# Fitting an antibody to the loops of dephospho-CoA kinase

Loops rich in glycine, proline and glutamine offer a binder little greasy surface to bury, and their polar groups need partners once water is displaced. That is the problem at this site on dephospho-CoA kinase from Cyanobacteriota, where such loops run between helices. All structures and binding changes here are computed, not measured.

Target sequence: MDTKPPRQRLIGLTGGIATGKSTVTDYLQQKYSVPILDADLYARQAVEPGSEILVAIARRYGPEILDQQGQLKRQALGEIVFNNAEEKQWLESQIHPFVGRCFRSALAQLKQEQTVLLSIPLLFEAQLTDWVTEIWVVTCGPQQQVERLIKRNGLTEAEALARITSQMPLAEKVALADVVLDNSGQIADLEPQIIKAWHHR

Starting antibody Fv: VH: QVQLVQSGAEVKKPGASVKVSCKASGYEFTEYMIGWFRQAPGQGLEWIGDIYLRIFDLNYNEIFKGKATMTADTSTNTAYMELSSLRSEDTAVYYCSRYNVAYGFQYWGQGTLVTVSS VL: DIQMTQRPDSLSASVGDRVTMSCKSSQSVYSELAKLDLLTWYQQKPGQPPKLLIYWVSYRFSGVPDRFSGSGSGTDFTFTISSLQPEDIATYYCQNLGSSPRTFGQGTKVEIK

Numbering is sequential along each chain, and antibody residues are called heavy or light. Each mutant is made from, and compared with, the best design so far.

## Contacts around the target's loops

Problem: Heavy Y52 rests on target G50, heavy Y107 hydrogen-bonds to target Q69, and light L33 lies against target E52. Does heavy Y52→F + heavy Y107→W + light L33→I reduce predicted binding?

Solution: Yes, sharply, and no reliable pose emerges. Losing the tyrosine hydroxyls may matter, but the substitutions cannot be judged separately.

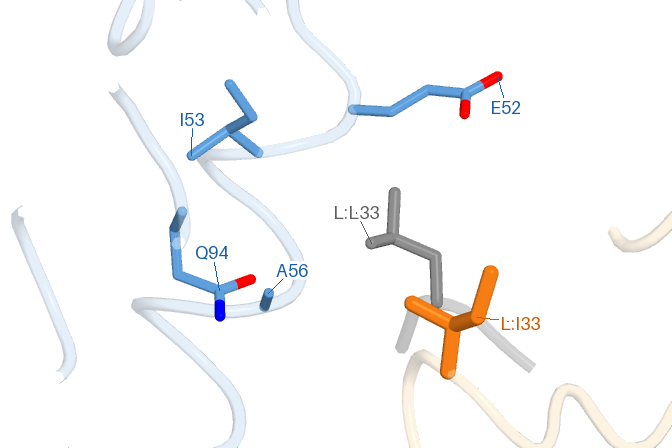
Light L33→I, overlaid on the earlier pose near target E52 and I53, with the old side chain gray, the new one orange and target residues blue. Only one of the repeated predictions is pictured each time, with dashes for its possible hydrogen bonds; the text follows the consensus of the predictions, so the two can differ.

Problem: Heavy R54 lies along target Q45 and forms a salt bridge with target E48. Is heavy R54→K worth making?

Solution: Probably not; predicted binding falls steeply and the pose becomes uncertain. Lysine keeps the charge, so arginine's reach and flat, hydrogen-bonding guanidinium group probably count too.

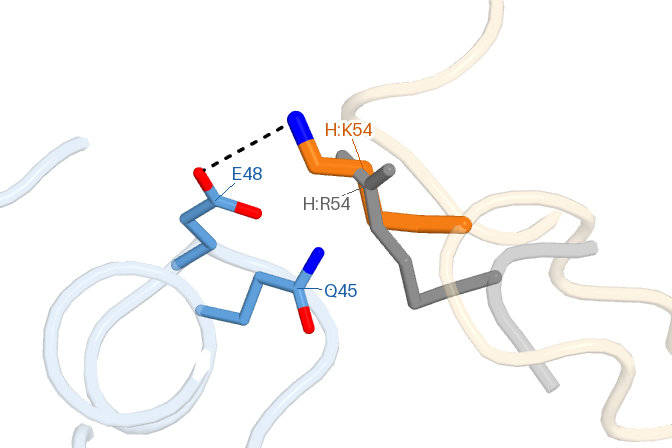
Heavy R54→K beside target Q45 and E48.

Problem: Light K35 meets target R59 through packing and a backbone hydrogen bond, light Y55 covers target P63, and light F61 grazes target Q68. Is light K35→V + light Y55→G + light F61→Y affinity-enhancing, affinity-reducing or affinity-neutral?

Solution: Affinity-reducing, by prediction, with no dependable pose. Glycine removes a ring that sat on proline, one plausible cause.

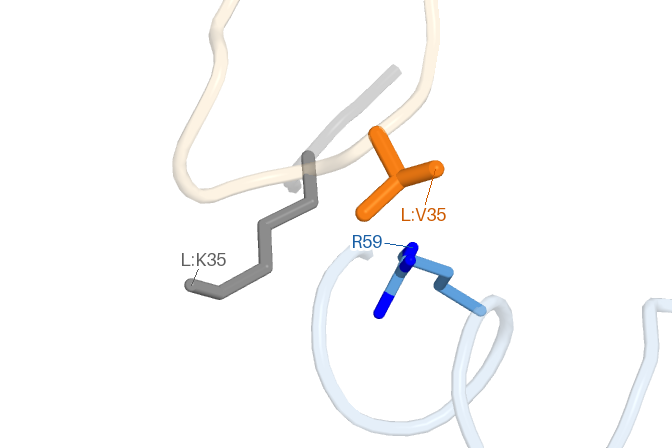
Light K35→V, overlaid on the earlier pose near target R59.

Problem: Heavy Y32 packs against target P49 and hydrogen-bonds to target Q71 and the Q69 backbone. Light Y59 touches target P63, and light F61 skims target Q68. How would heavy Y32→W + light Y59→S + light F61→Y change engagement?

Solution: Modelled engagement weakens greatly, leaving the contacts unresolved. Tryptophan may not reproduce tyrosine's hydrogen bonds, and serine offers proline little surface.

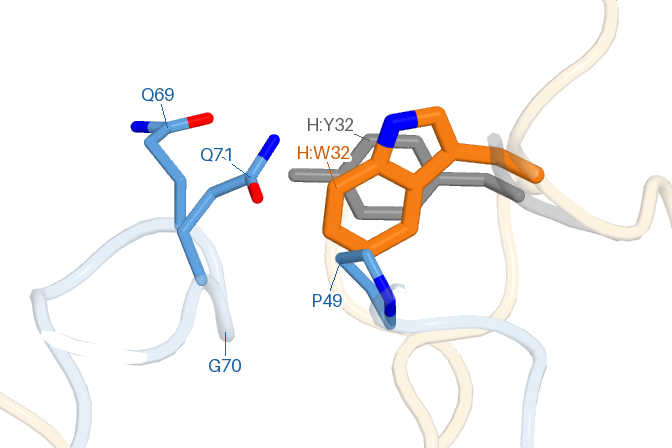
Heavy Y32→W, overlaid on the earlier pose near target P49, Q69 and Q71.

## CDR-H3 and its neighbours

Problem: Heavy N100, in CDR-H3, sits against target P49. Does heavy N100→T reduce predicted binding?

Solution: No, it increases it, and this substitution is carried forward. Threonine keeps the proline contact, while light F61 settles against target Q68. A compact side chain with a methyl group probably suits proline's nonpolar ring better than an amide does.

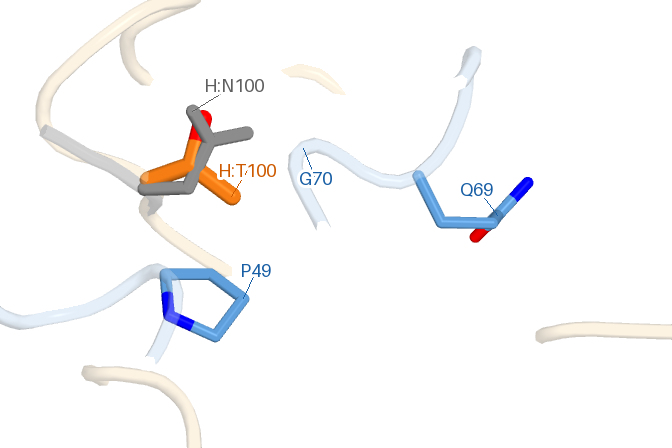
Heavy N100→T beside target P49, Q69 and G70.

Problem: Heavy V101 makes a backbone hydrogen bond with target P49 and packs along target G50, S51, E52 and V55. Light S31 brushes target E52, and light L33 presses on it. Is heavy V101→A + light S31→Y + light L33→F worth making?

Solution: Not for binding; little change is expected, and the mutant is set aside. Alanine keeps only the backbone bond. Light Y31 hydrogen-bonds to target E52, and light F33 also reaches target I53. Heavy Y52 loses a hydrogen bond to target E48, and light F61 eases off target Q68. Gains and losses may cancel.

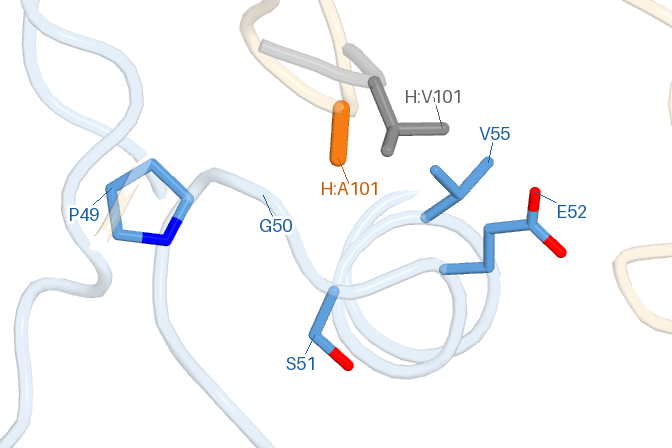
Heavy V101→A beside target P49, G50, E52 and V55.

Problem: Heavy E31 hydrogen-bonds to target Q71 and, backbone to backbone, to target G50, but sits near the like-charged target E48. Heavy I55 touches target F98, and heavy R98 hydrogen-bonds to target Q69. Does heavy E31→F + heavy I55→D + heavy R98→L enhance, reduce or preserve affinity?

Solution: It greatly reduces predicted affinity, and the pose is unclear. Any relief from repulsion may be outweighed by lost glutamine partners and a charge placed against phenylalanine.

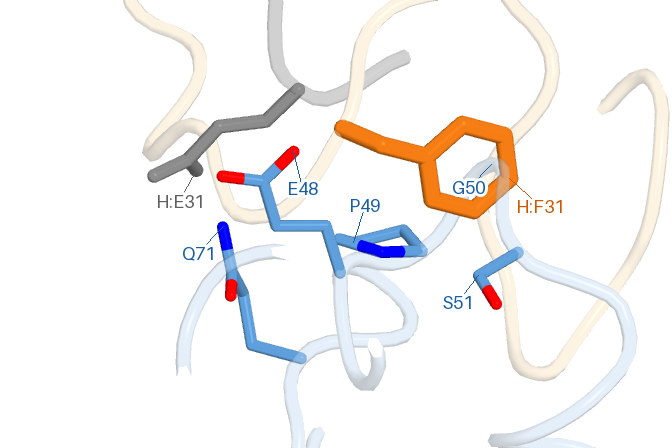
Heavy E31→F, overlaid on the earlier pose near target E48, G50 and Q71.

Problem: Heavy Y52 contacts target G50 and hydrogen-bonds to target E48, heavy Y107 bonds to target Q69, and light L36 leans on target R59. How would heavy Y52→L + heavy Y107→N + light L36→F change engagement?

Solution: It becomes much weaker in the model, with no trustworthy pose. Both mutants replacing these tyrosines fare badly, suggesting that at least one matters.

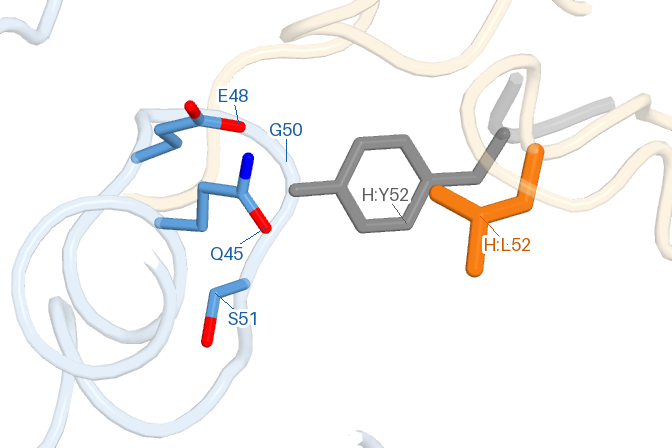
Heavy Y52→L, overlaid on the earlier pose near target E48 and G50.

## Around target E48 and P49

Problem: Heavy T100 packs against target P49. Does heavy T100→Q reduce predicted binding?

Solution: Yes, severely, and the antibody cannot be placed with confidence. With threonine ahead of asparagine and glutamine far behind, the space probably favors a short side chain.

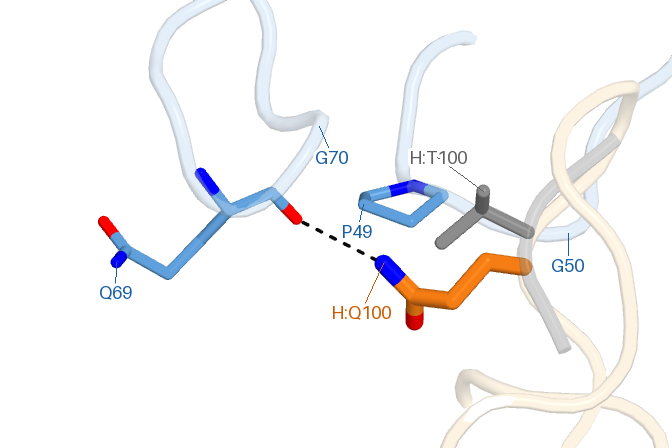
Heavy T100→Q beside target P49, G50 and Q69.

Problem: Heavy R54 pairs with target E48, heavy Q106 hydrogen-bonds to the target Q68 backbone, and light Y59 rests on target P63. Is heavy R54→Y + heavy Q106→E + light Y59→F worth making?

Solution: Probably not; a large loss is predicted, without a settled pose. Tyrosine cannot form the salt bridge, and glutamate lacks glutamine's hydrogen-bond donor. Either could contribute.

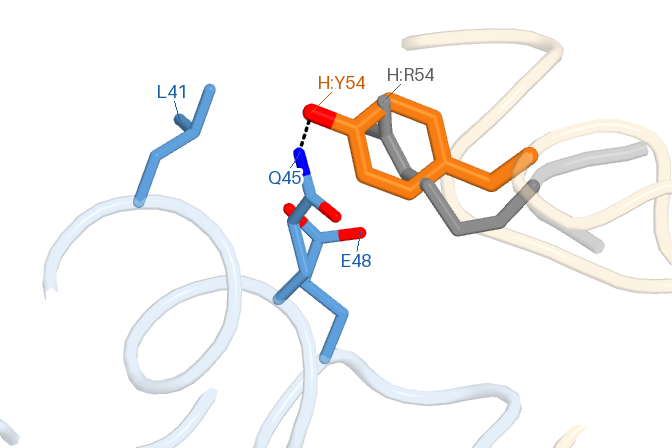
Heavy R54→Y beside target L41, Q45 and E48.

Problem: Heavy Y32 links target P49 with Q69 and Q71. How should heavy Y32→N be classed: affinity-enhancing, affinity-reducing or affinity-neutral?

Solution: Strongly affinity-reducing in the model, with the pose in doubt. Asparagine can hydrogen-bond, but is probably too short to span the loops and too polar to replace the ring.

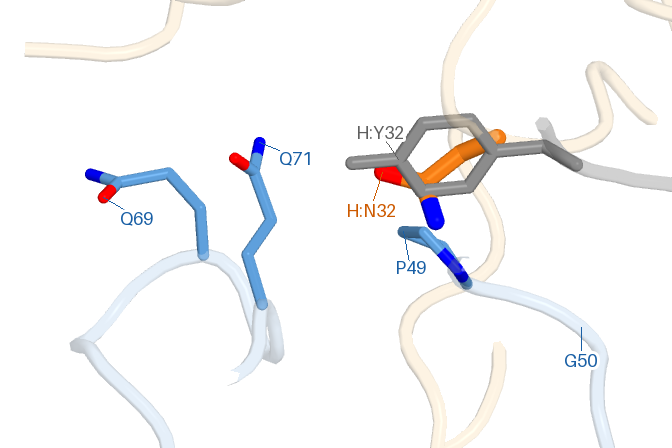
Heavy Y32→N beside target P49, Q69 and Q71.

Problem: Heavy V101 follows the target from P49 to V55, light A34 touches target V55, and light W56 covers target V55, A58 and P63. How would heavy V101→Y + light A34→W + light W56→V change engagement?

Solution: Predicted engagement drops sharply, and no clear pose remains. The new rings may crowd the helix, while valine gives up tryptophan's broad surface.

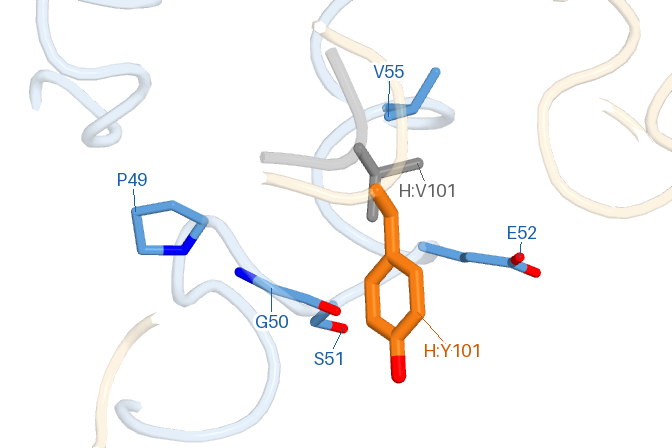
Heavy V101→Y, overlaid on the earlier pose near target P49, E52 and V55.

## The helix face and adjoining loops

Problem: Heavy Y99 has no lasting target contact, heavy A102 just reaches target V55 and L66, and light L33 meets target E52. Does heavy Y99→L + heavy A102→V + light L33→F reduce predicted binding?

Solution: No, it increases it, and all three substitutions are kept. Heavy V102 packs against target V55, A58 and L66, and light F33 extends to target I53. Heavy L99 stays clear of the target, and light F61 loosens from target Q68. Fuller nonpolar packing is the likely reason, though light F33 also appeared in a neutral mutant.

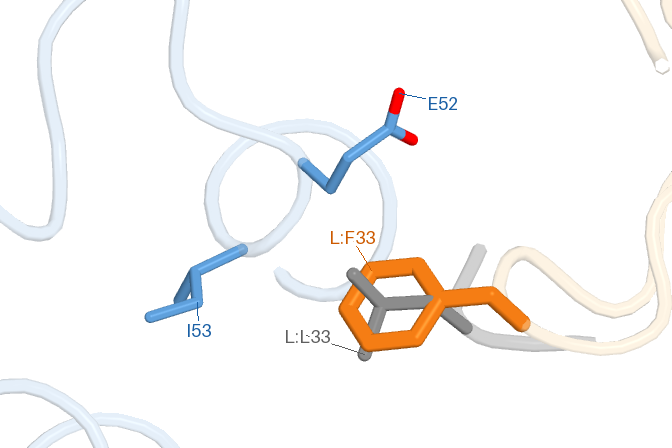
Light L33→F beside target E52 and I53.

Problem: Heavy M33 grazes target G50, heavy F105 has no regular target contact, and light F61 skims target Q68. Is heavy M33→W + heavy F105→Y + light F61→Y worth making?

Solution: Not for binding, which is predicted to hold roughly level, so the mutant is dropped. Heavy W33 packs on target G50 and bonds to its backbone, light Y61 bonds to the target Q68 backbone, and heavy Y105 stays away. The new hydrogen bonds may merely replace those made with water.

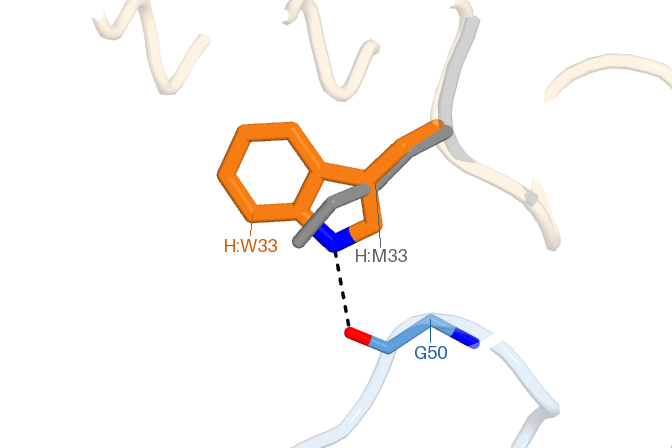
Heavy M33→W beside target G50.

Problem: Heavy Y32 still packs on target P49 and bonds to target Q69 and Q71. Is heavy Y32→V affinity-enhancing, affinity-reducing or affinity-neutral?

Solution: The prediction is affinity-reducing. Valine keeps the proline contact but loses the hydrogen bonds. Heavy Y107 also loses its bond to target Q69, and heavy R98 shifts to that residue's backbone. New packing by heavy V2 and E31 apparently cannot compensate. Tyrosine seems to supply both a nonpolar face and a well-placed hydroxyl.

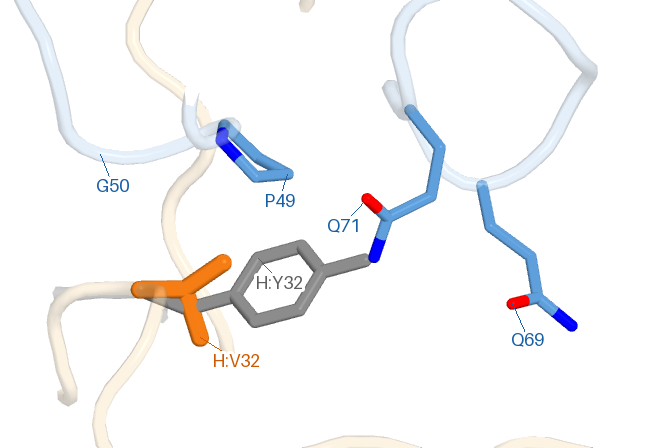
Heavy Y32→V beside target P49, Q69 and Q71.

Problem: Heavy V101 bonds to the target P49 backbone and touches target G50 and V55. Light W56 covers target A58, R59 and P63, and light F61 brushes target Q68. How would heavy V101→I + light W56→A + light F61→V change engagement?

Solution: It weakens drastically in the model, and the pose is unreliable. Both mutants lacking light W56 do poorly, which casts suspicion on losing that ring, though both also alter heavy V101.

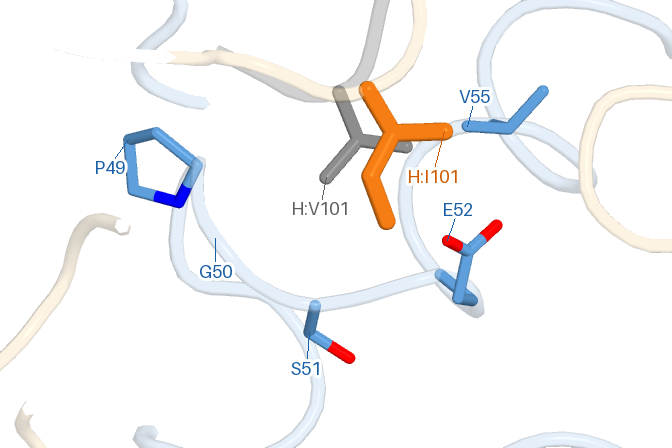
Heavy V101→I, overlaid on the earlier pose near target P49, G50 and V55.

Problem: Heavy V101 contacts target P49, G50 and V55, light L36 leans on target R59, and light D37 has no stable target contact. Does heavy V101→L + light L36→V + light D37→E reduce predicted binding?

Solution: No, it increases it, and these substitutions are kept. Heavy L101 retains the backbone bond and target G50 contact, trading target V55 for E52. Light V36 still meets target R59, light K35 loses its packing there, and light E37 stays clear. These contacts do not clearly explain the gain.

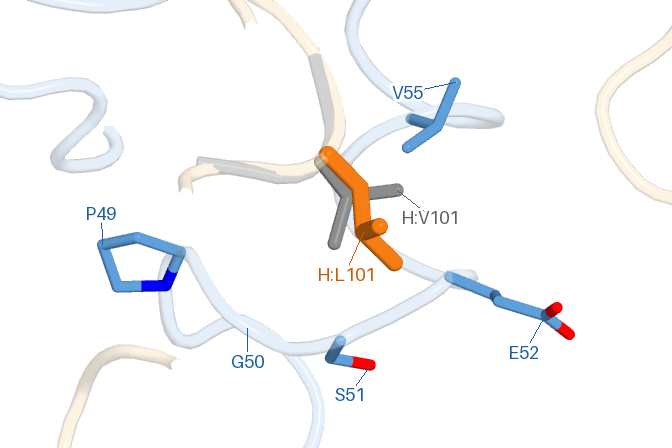
Heavy V101→L beside target P49, G50, E52 and V55.

## What this target wants

The best design overall carries heavy Y99→L + N100→T + V101→L + A102→V and light L33→F + L36→V + D37→E. It is predicted to bind far better than the start, with moderate confidence in its interface.

Final sequence: VH: QVQLVQSGAEVKKPGASVKVSCKASGYEFTEYMIGWFRQAPGQGLEWIGDIYLRIFDLNYNEIFKGKATMTADTSTNTAYMELSSLRSEDTAVYYCSRLTLVYGFQYWGQGTLVTVSS VL: DIQMTQRPDSLSASVGDRVTMSCKSSQSVYSEFAKVELLTWYQQKPGQPPKLLIYWVSYRFSGVPDRFSGSGSGTDFTFTISSLQPEDIATYYCQNLGSSPRTFGQGTKVEIK

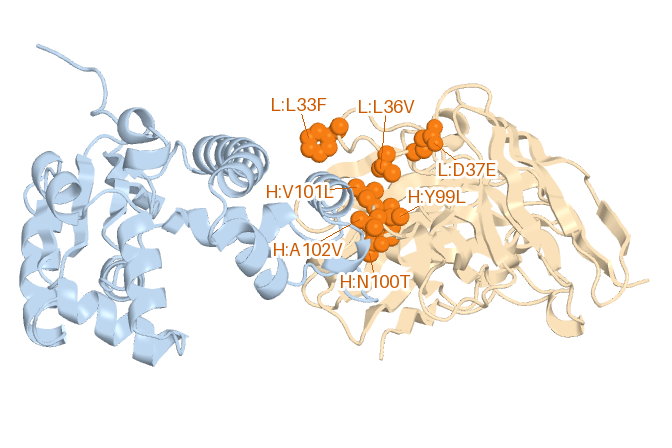
The whole final complex, with the target pale blue, the antibody pale orange and side chains that differ from the start as orange spheres.

The predictions most clearly favor arginine at heavy 54 for target E48, tyrosine at heavy 32 to join target P49 to the glutamine loop, and compact threonine at heavy 100. Combined substitutions tentatively support leucine at heavy 101, valine at heavy 102 and phenylalanine at light 33 along the target's helix face.

On similarly indirect evidence, they favor keeping heavy Y52 near target E48 and G50, heavy R98 and Y107 at target Q69, and light Y55 and W56 over target P63. They argue against lengthening heavy 100, stripping away interface rings or glutamine partners, and assuming that a matching charge or an extra hydrogen bond is enough.